# Mutations in a minibinder designed against a MerR family regulator

The target was a bacterial MerR family transcriptional regulator.

Target sequence: MAKGQSDRLFCQFPKRPDTTPLYTIGVVSRMLNIHPQTLRMYERLGLVKPARTEGNTRLYSEADVERIRRIQFLTKELGVNLAGVEVIFDLLEKIEQMQRQMREEMERRTKEMEEEIRRLRRLLGKVVRG

Starting binder sequence: DIIEEAAENFRELVKEFVRRYLPGSDDERSRRVVRRVVAYLERKFIEFLRDFLDEVDDDDDDD

Computed backbone of the complex, before any changes:
């Protein structure tokens, strides 16, 4: 299965909603080796929306950092321009919605199957061992 | 069934990406980007299916 670097690139599909504001722009710049002007451009383009303090200082969450890592991957490794990044984010959101819907549907069908099995067991009159 | 529906929906998403990314410019660089993105999306979808199938197997546990 994916480990380490692959987890960041491929297993970010199930998003962890950690939106706690944690990092200033300077910290993120160092963490990701990305110029602060590029981070501001991402915000201007709507690709990331960090929270703001009362003093209007940007604070990025872990979710924001992961989103920026994804932008870097798409632009640098796949060659996607920033307009294409927005399209891809939209599609990834739709895939995530599909994952949630599929999980919910399977849970619903499992409950229906369990109820059906219970009904059949009572119909057959089988003794359950304690 | 649910997996076939998910695969069909994924194929529609791939078609939507191609349509939106190549709006009238169909050159070799754009096609290369599309191929790379499609491979990335396929990998994500396969991992999603694998995680889902693992969850179903775990949920079939009777104590």
């Amino acid at each position: 299965m994916a480990k380490g670097q692959s987890d960041r690139l491929f297993c970010q599909f199930p998003k962890r909603p950690d939106t706690t504001p944690l990092y200033t722009i300077g910290v993120v710049s160092r963490m990701l080796n990305i110029h602060p002007q590029t981070l501001r451009m991402y915000e201007r383009l709507g690709l990331v929306k960090p929270a703001r303090t009362e003093g209007n200082t940007r604070l990025y969450s872990e979710a924001d950092v992961e989103r920026i890592r994804r932008i870097q991957f798409l632009t640098k490794e796949l060659g996607v321009n920033l307009a294409g990044v927005e399209v891809i984010f939209d599609l990834l959101e739709k895939i995530e919605q599909m994952q949630r819907q599929m999980r919910e549907e399977m849970e619903r069908r499992t409950k229906e199957m369990e109820e059906e099995i219970r009904r059949l067991r009572r119909l057959l009159g089988k003794v359950v061992r304690g | 069934d649910i997996i076939e529906e998910a695969a069909e929906n994924f194929r529609e998403l791939v078609k939507e990406f191609v349509r939106r990314y190549l709006p009238g410019s169909d050159d070799e660089r754009s096609r290369r980007v599309v191929r790379r993105v499609v491979a990335y999306l396929e990998r994500k979808f396969i991992e999603f299916l694998r995680d889902f199938l693992d969850e179903v197997d775990d949920d079939d546990d009777d104590d």

All structures and binding effects were computed rather than measured.

## 1. D58G

Binder residue D58, in the acidic end of helix 2, had no lasting contact with the target. Predicted binding was essentially unchanged with glycine, and the starting design remained the parent sequence. G58 also stayed clear of the target, which probably explained the tolerance.

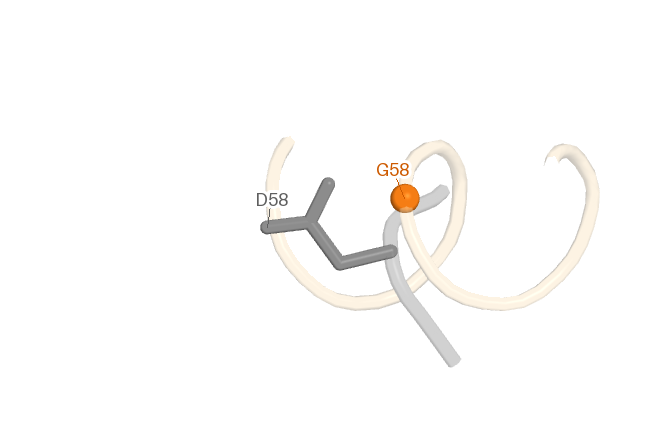
D58G, with no target residue near enough to draw; close-ups show old side chains in gray, new ones in orange and target residues in blue. Throughout, dashed lines are the polar contacts of just the one model drawn; the description keeps to bonds found in a majority of the models.

## 2. K44E

K44, on binder helix 2, likewise lacked a steady partner. Predicted affinity rose with glutamate, and the mutation was kept. E44 lay against target R8 and F10, while binder N9 and Y40 lost their packing on target M98 and L74, respectively. A negative charge may have suited the nearby arginine better than a positive one.

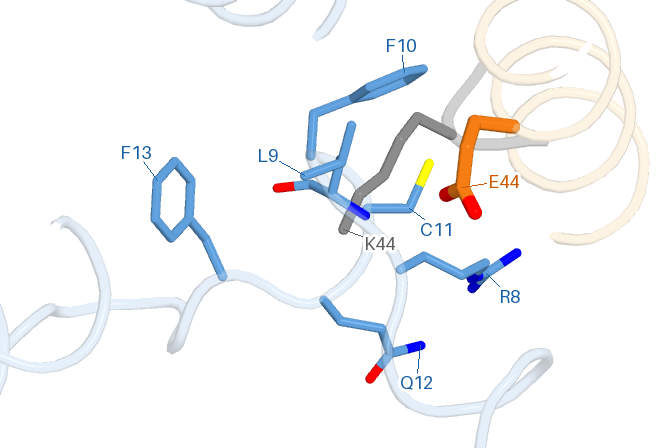
K44E beside target residues R8 to F13.

## 3. R36Q

R36, on binder helix 2, rested on target L78 and hydrogen-bonded to the backbone of target E77. The glutamine variant came out far behind in the prediction and was discarded. It could not be placed reliably on the target, suggesting that a shorter, neutral side chain could not supply arginine's reach or charge.

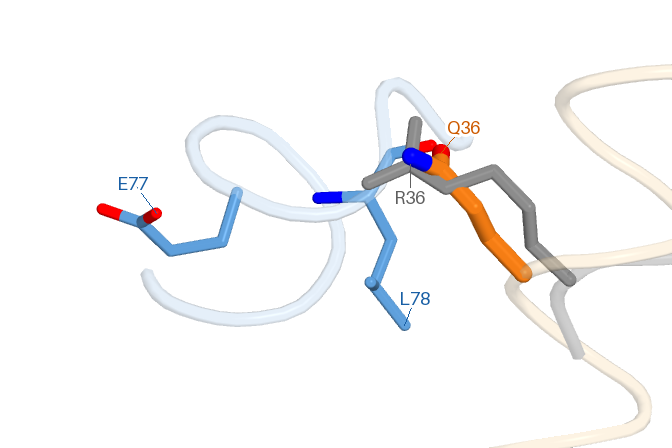
R36Q with target E77 and L78.

## 4. N9Q

N9, on binder helix 1, only grazed target M98 in the parent sequence. Glutamine improved predicted binding and was carried forward. Q9 packed against M98, probably because its extra methylene reached the methionine while the tip stayed polar.

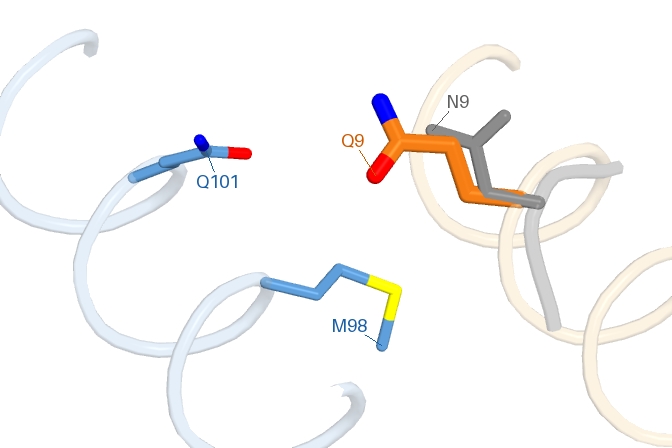
N9Q with target M98 and Q101.

## 5. E16D+F17Y

On binder helix 1, E16 formed a salt bridge with target K94, and F17 sat against target V87, I88 and L91. By the model, the double mutant was much less likely to bind, and it was dropped. No dependable binding mode emerged. Aspartate may have been too short for the bridge, or the tyrosine hydroxyl too polar for the hydrophobic patch, but their effects were not separated.

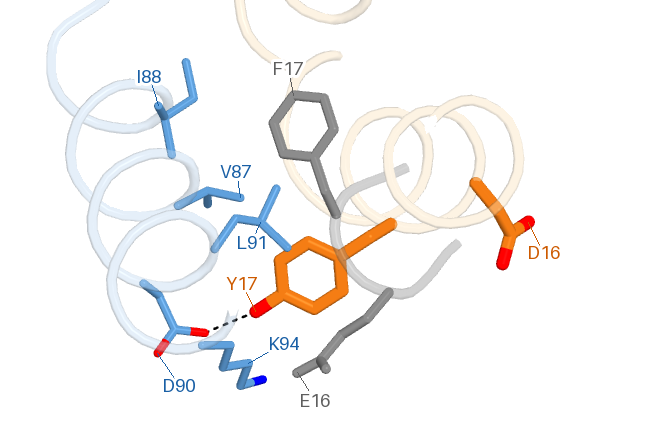
E16D+F17Y with target V87, I88, D90, L91 and K94.

## 6. V14P

V14, on binder helix 1, made no persistent target contact. The proline variant came out ahead in the prediction and became the parent sequence. P14 made none either, but binder E16 gained contact with target L91, and binder Y40 with target L74 and L92. Proline usually bends or disrupts a helix, so it may have acted indirectly, altering how the binder sat.

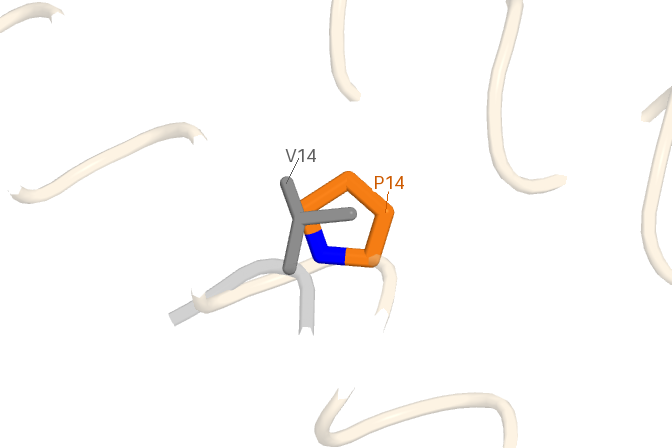
V14P, with no target residue close enough to show.

## 7. F48A+E55D

On binder helix 2, F48 lay against target I95, E96 and Q99, with a backbone hydrogen bond to Q99, while E55 formed a salt bridge with target R103. Together the mutations were expected to enhance affinity, and both were retained. A48 kept the packing and hydrogen bond with Q99, D55 kept the bridge, and binder V56 gained contact with target M106. Smaller side chains may have let the helix settle closer, though neither mutation could be credited alone.

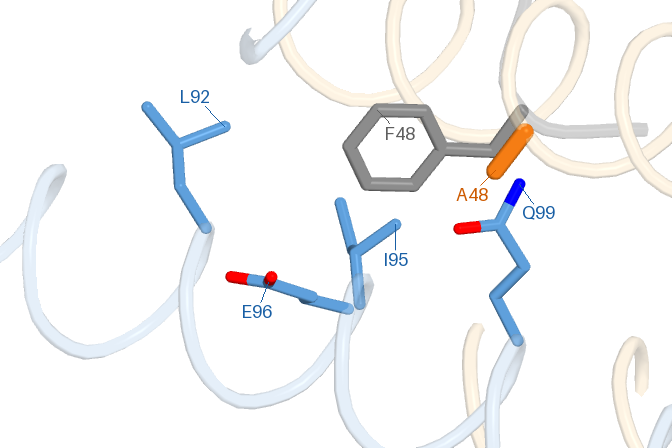
F48A with target L92, I95, E96 and Q99.

## 8. R36Y

Binder R36 now touched only target L78. Predicted affinity fell sharply with tyrosine, so arginine stayed. The complex could not be modelled with confidence. As with glutamine, the loss of a long, flexible, positive side chain near the target's acidic E77 was a plausible cause.

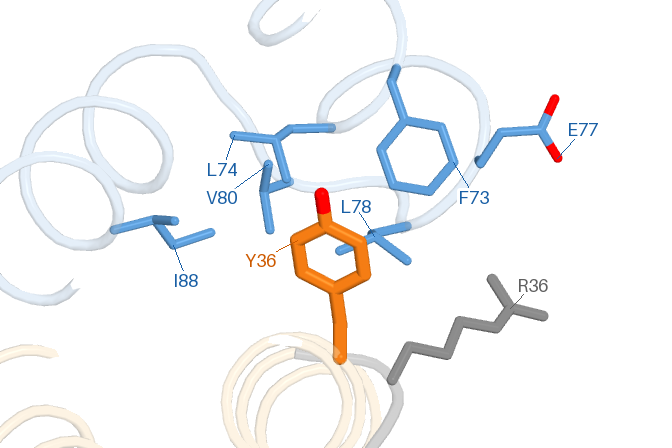
R36Y laid onto the earlier design's pose, with target F73, L74, E77, L78, V80 and I88.

## 9. R20S+D55P

R20, on binder helix 1, leaned on target V87 and formed a salt bridge with target D90, while binder D55 paired with target R103. Predicted binding was greatly reduced, and the pair was rejected. S20 still touched V87, but both bridges vanished, and binder A6 and V56 lost contact with target M102 and M106, respectively. Lost charge pairing and distortion of helix 2 by proline could each have contributed.

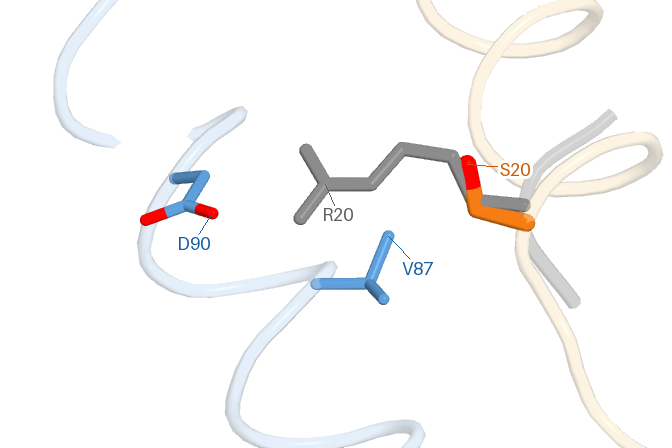
R20S with target V87 and D90.

## 10. Y40K

Y40, on binder helix 2, nestled among target F73, L74, L78, I88 and L92. Lysine left the binder far less likely to bind, by the model, and was not kept. Its placement on the target became uncertain. A slender, charged side chain was presumably a poor substitute for a ring in this hydrophobic pocket.

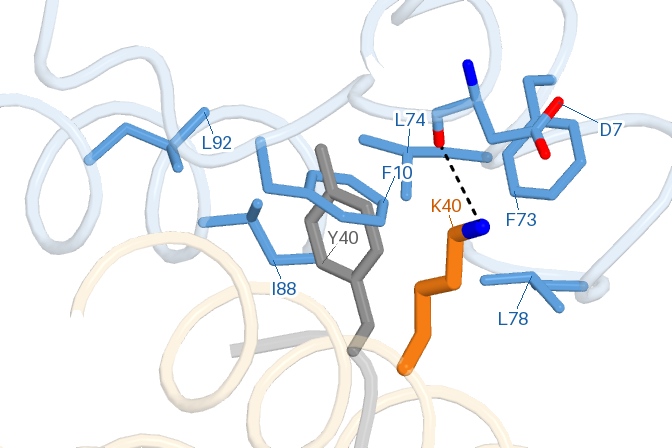
Y40K with target residues including F73, L74, L78, I88 and L92.

## 11. L13F

L13, on binder helix 1, fitted between target L91, K94, I95 and M98. Phenylalanine was expected to reduce affinity substantially, and the parent sequence stood. F13 retained only L91, and binder I2, A6 and F17 lost contact with target R109, M102 and L91, respectively. The ring was probably too bulky, disturbing packing along the helix.

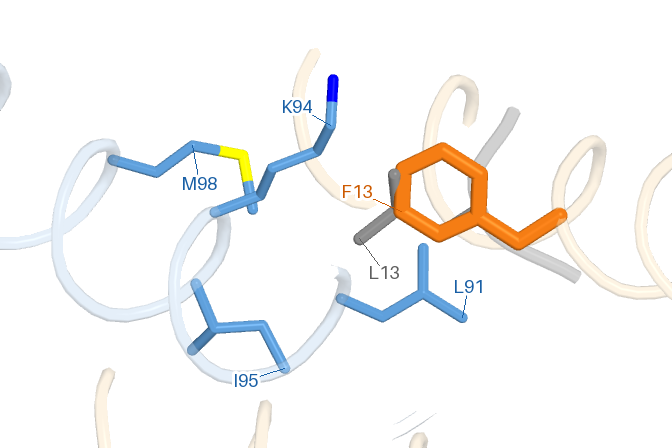
L13F with target L91, K94, I95 and M98.

## 12. R20M

Binder R20, the partner of target V87 and D90, was next mutated alone. Predicted affinity fell, and methionine was not adopted. M20 preserved the packing against V87 but not the salt bridge, suggesting that arginine's charge mattered beyond its hydrocarbon stem.

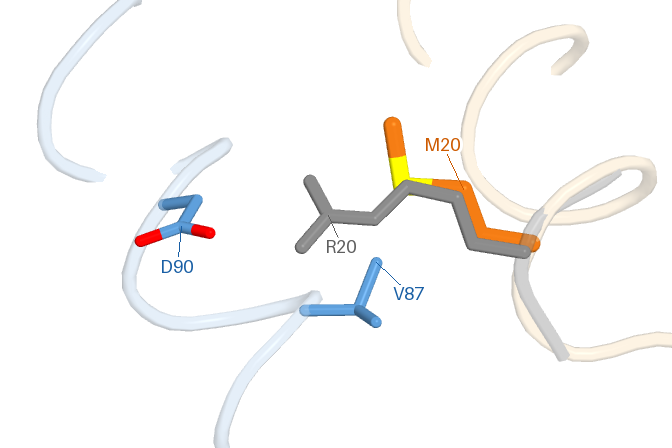
R20M with target V87 and D90.

## 13. Y40W

Tryptophan replaced binder Y40 among target F73, L74, L78, I88 and L92. In the prediction, this variant came out well behind the parent sequence and was set aside. W40 kept those neighbours and added target F10, but binder I2, L13 and L41 parted from target R109, M98 and L91, respectively. The larger ring seemed to fit only at the expense of packing elsewhere.

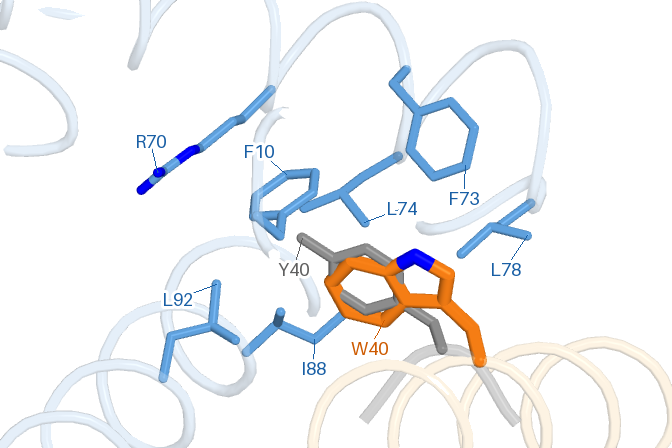
Y40W with target F10, R70, F73, L74, L78, I88 and L92.

## 14. L13I+I46L

Binder L13 touched target L91, K94, I95 and M98, whereas I46, on binder helix 2, had no regular target partner. Predicted binding was about the same, and neither mutation was carried forward. I13 kept all but I95, and L46 stayed off the interface. Position 13 apparently accepted an isomer of leucine more readily than an aromatic ring, although L13I was not tested alone.

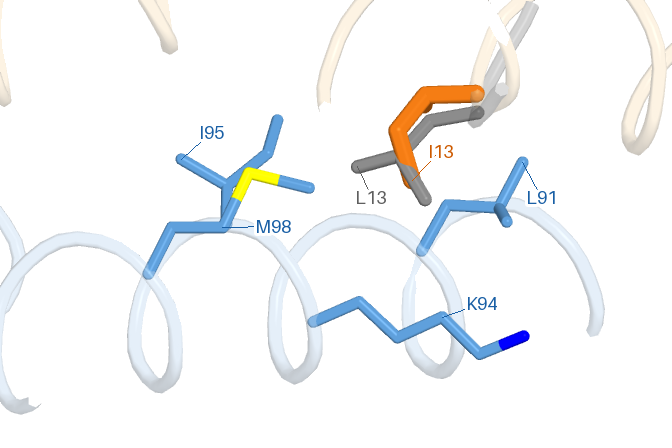
L13I with target L91, K94, I95 and M98.

## 15. L41Q

L41, on binder helix 2, rested against target L91. Glutamine strongly reduced predicted binding and was discarded. The model found no convincing arrangement of the complex, perhaps because a polar amide was costly to bury against a hydrophobic surface.

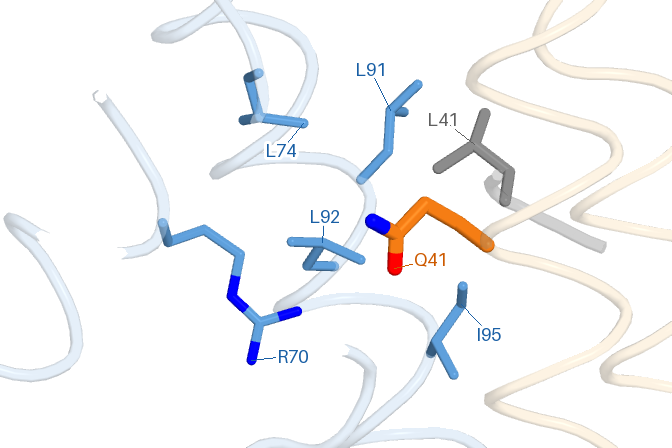
L41Q laid onto the earlier design's pose, with target R70, L74, L91, L92 and I95.

## 16. E44P

By this stage, binder E44 formed a salt bridge with target R70 and packed against target L92. With proline, predicted affinity fell steeply, and glutamate was retained. The binder had no well-defined position on the target. Proline removed the charge and may also have kinked helix 2 in the middle of the interface.

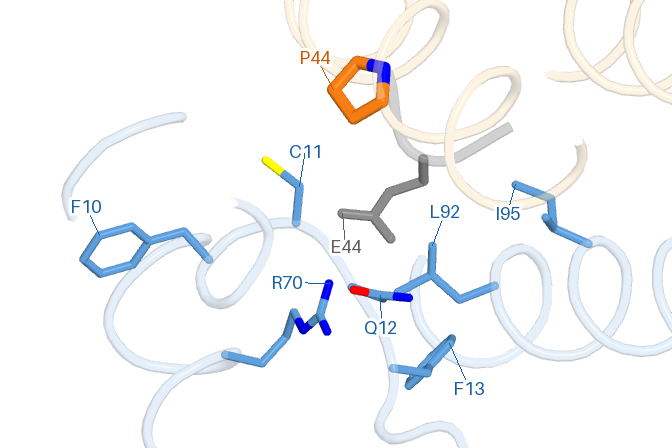
E44P laid onto the earlier design's pose, with target residues including R70, L92 and I95.

## The final design and what the predictions favored

The best design arose in trial 7 and carried N9Q+V14P+K44E+F48A+E55D. It came out far ahead of the starting design in the prediction, with a confidently modelled interface.

Final binder sequence: DIIEEAAEQFRELPKEFVRRYLPGSDDERSRRVVRRVVAYLEREFIEALRDFLDDVDDDDDDD

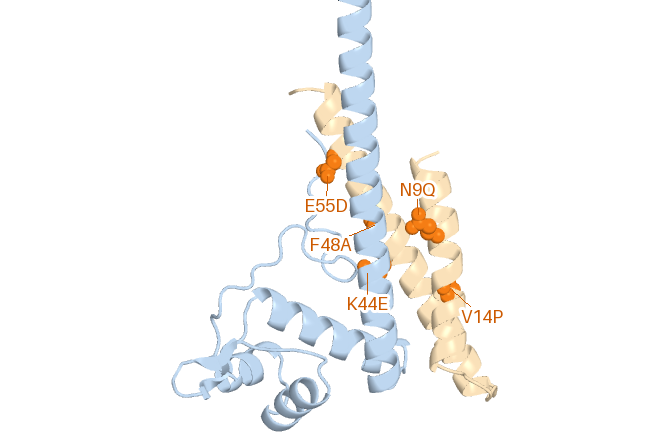
The final complex, with the target in pale blue, the binder in pale orange and side chains that differ from the start as orange spheres.

The predictions favored two binder helices covering the target's hydrophobic surface from F73 to M106 with closely fitted side chains. That meant a leucine-sized aliphatic residue at binder position 13, tyrosine at 40 and leucine at 41. Binder F17 also lay in this core, although it was never mutated alone. Glutamine at binder position 9 reached target M98, and alanine sufficed at 48 alongside E55D.

Around the core, the predictions favored complementary charges: binder R20 opposite target D90, and acidic binder residues 16, 44 and 55 opposite target K94, R70 and R103. Single mutations supported this only at positions 20 and 44. Arginine was also preferred at binder position 36, beside target E77 and L78.

The predictions argued against larger rings at binder positions 13 and 40, lysine at 40, a polar amide at 41 and replacement of R20 or R36. Proline was favored at position 14, off the interface, but both variants with proline at a contacting position of helix 2 came out far behind.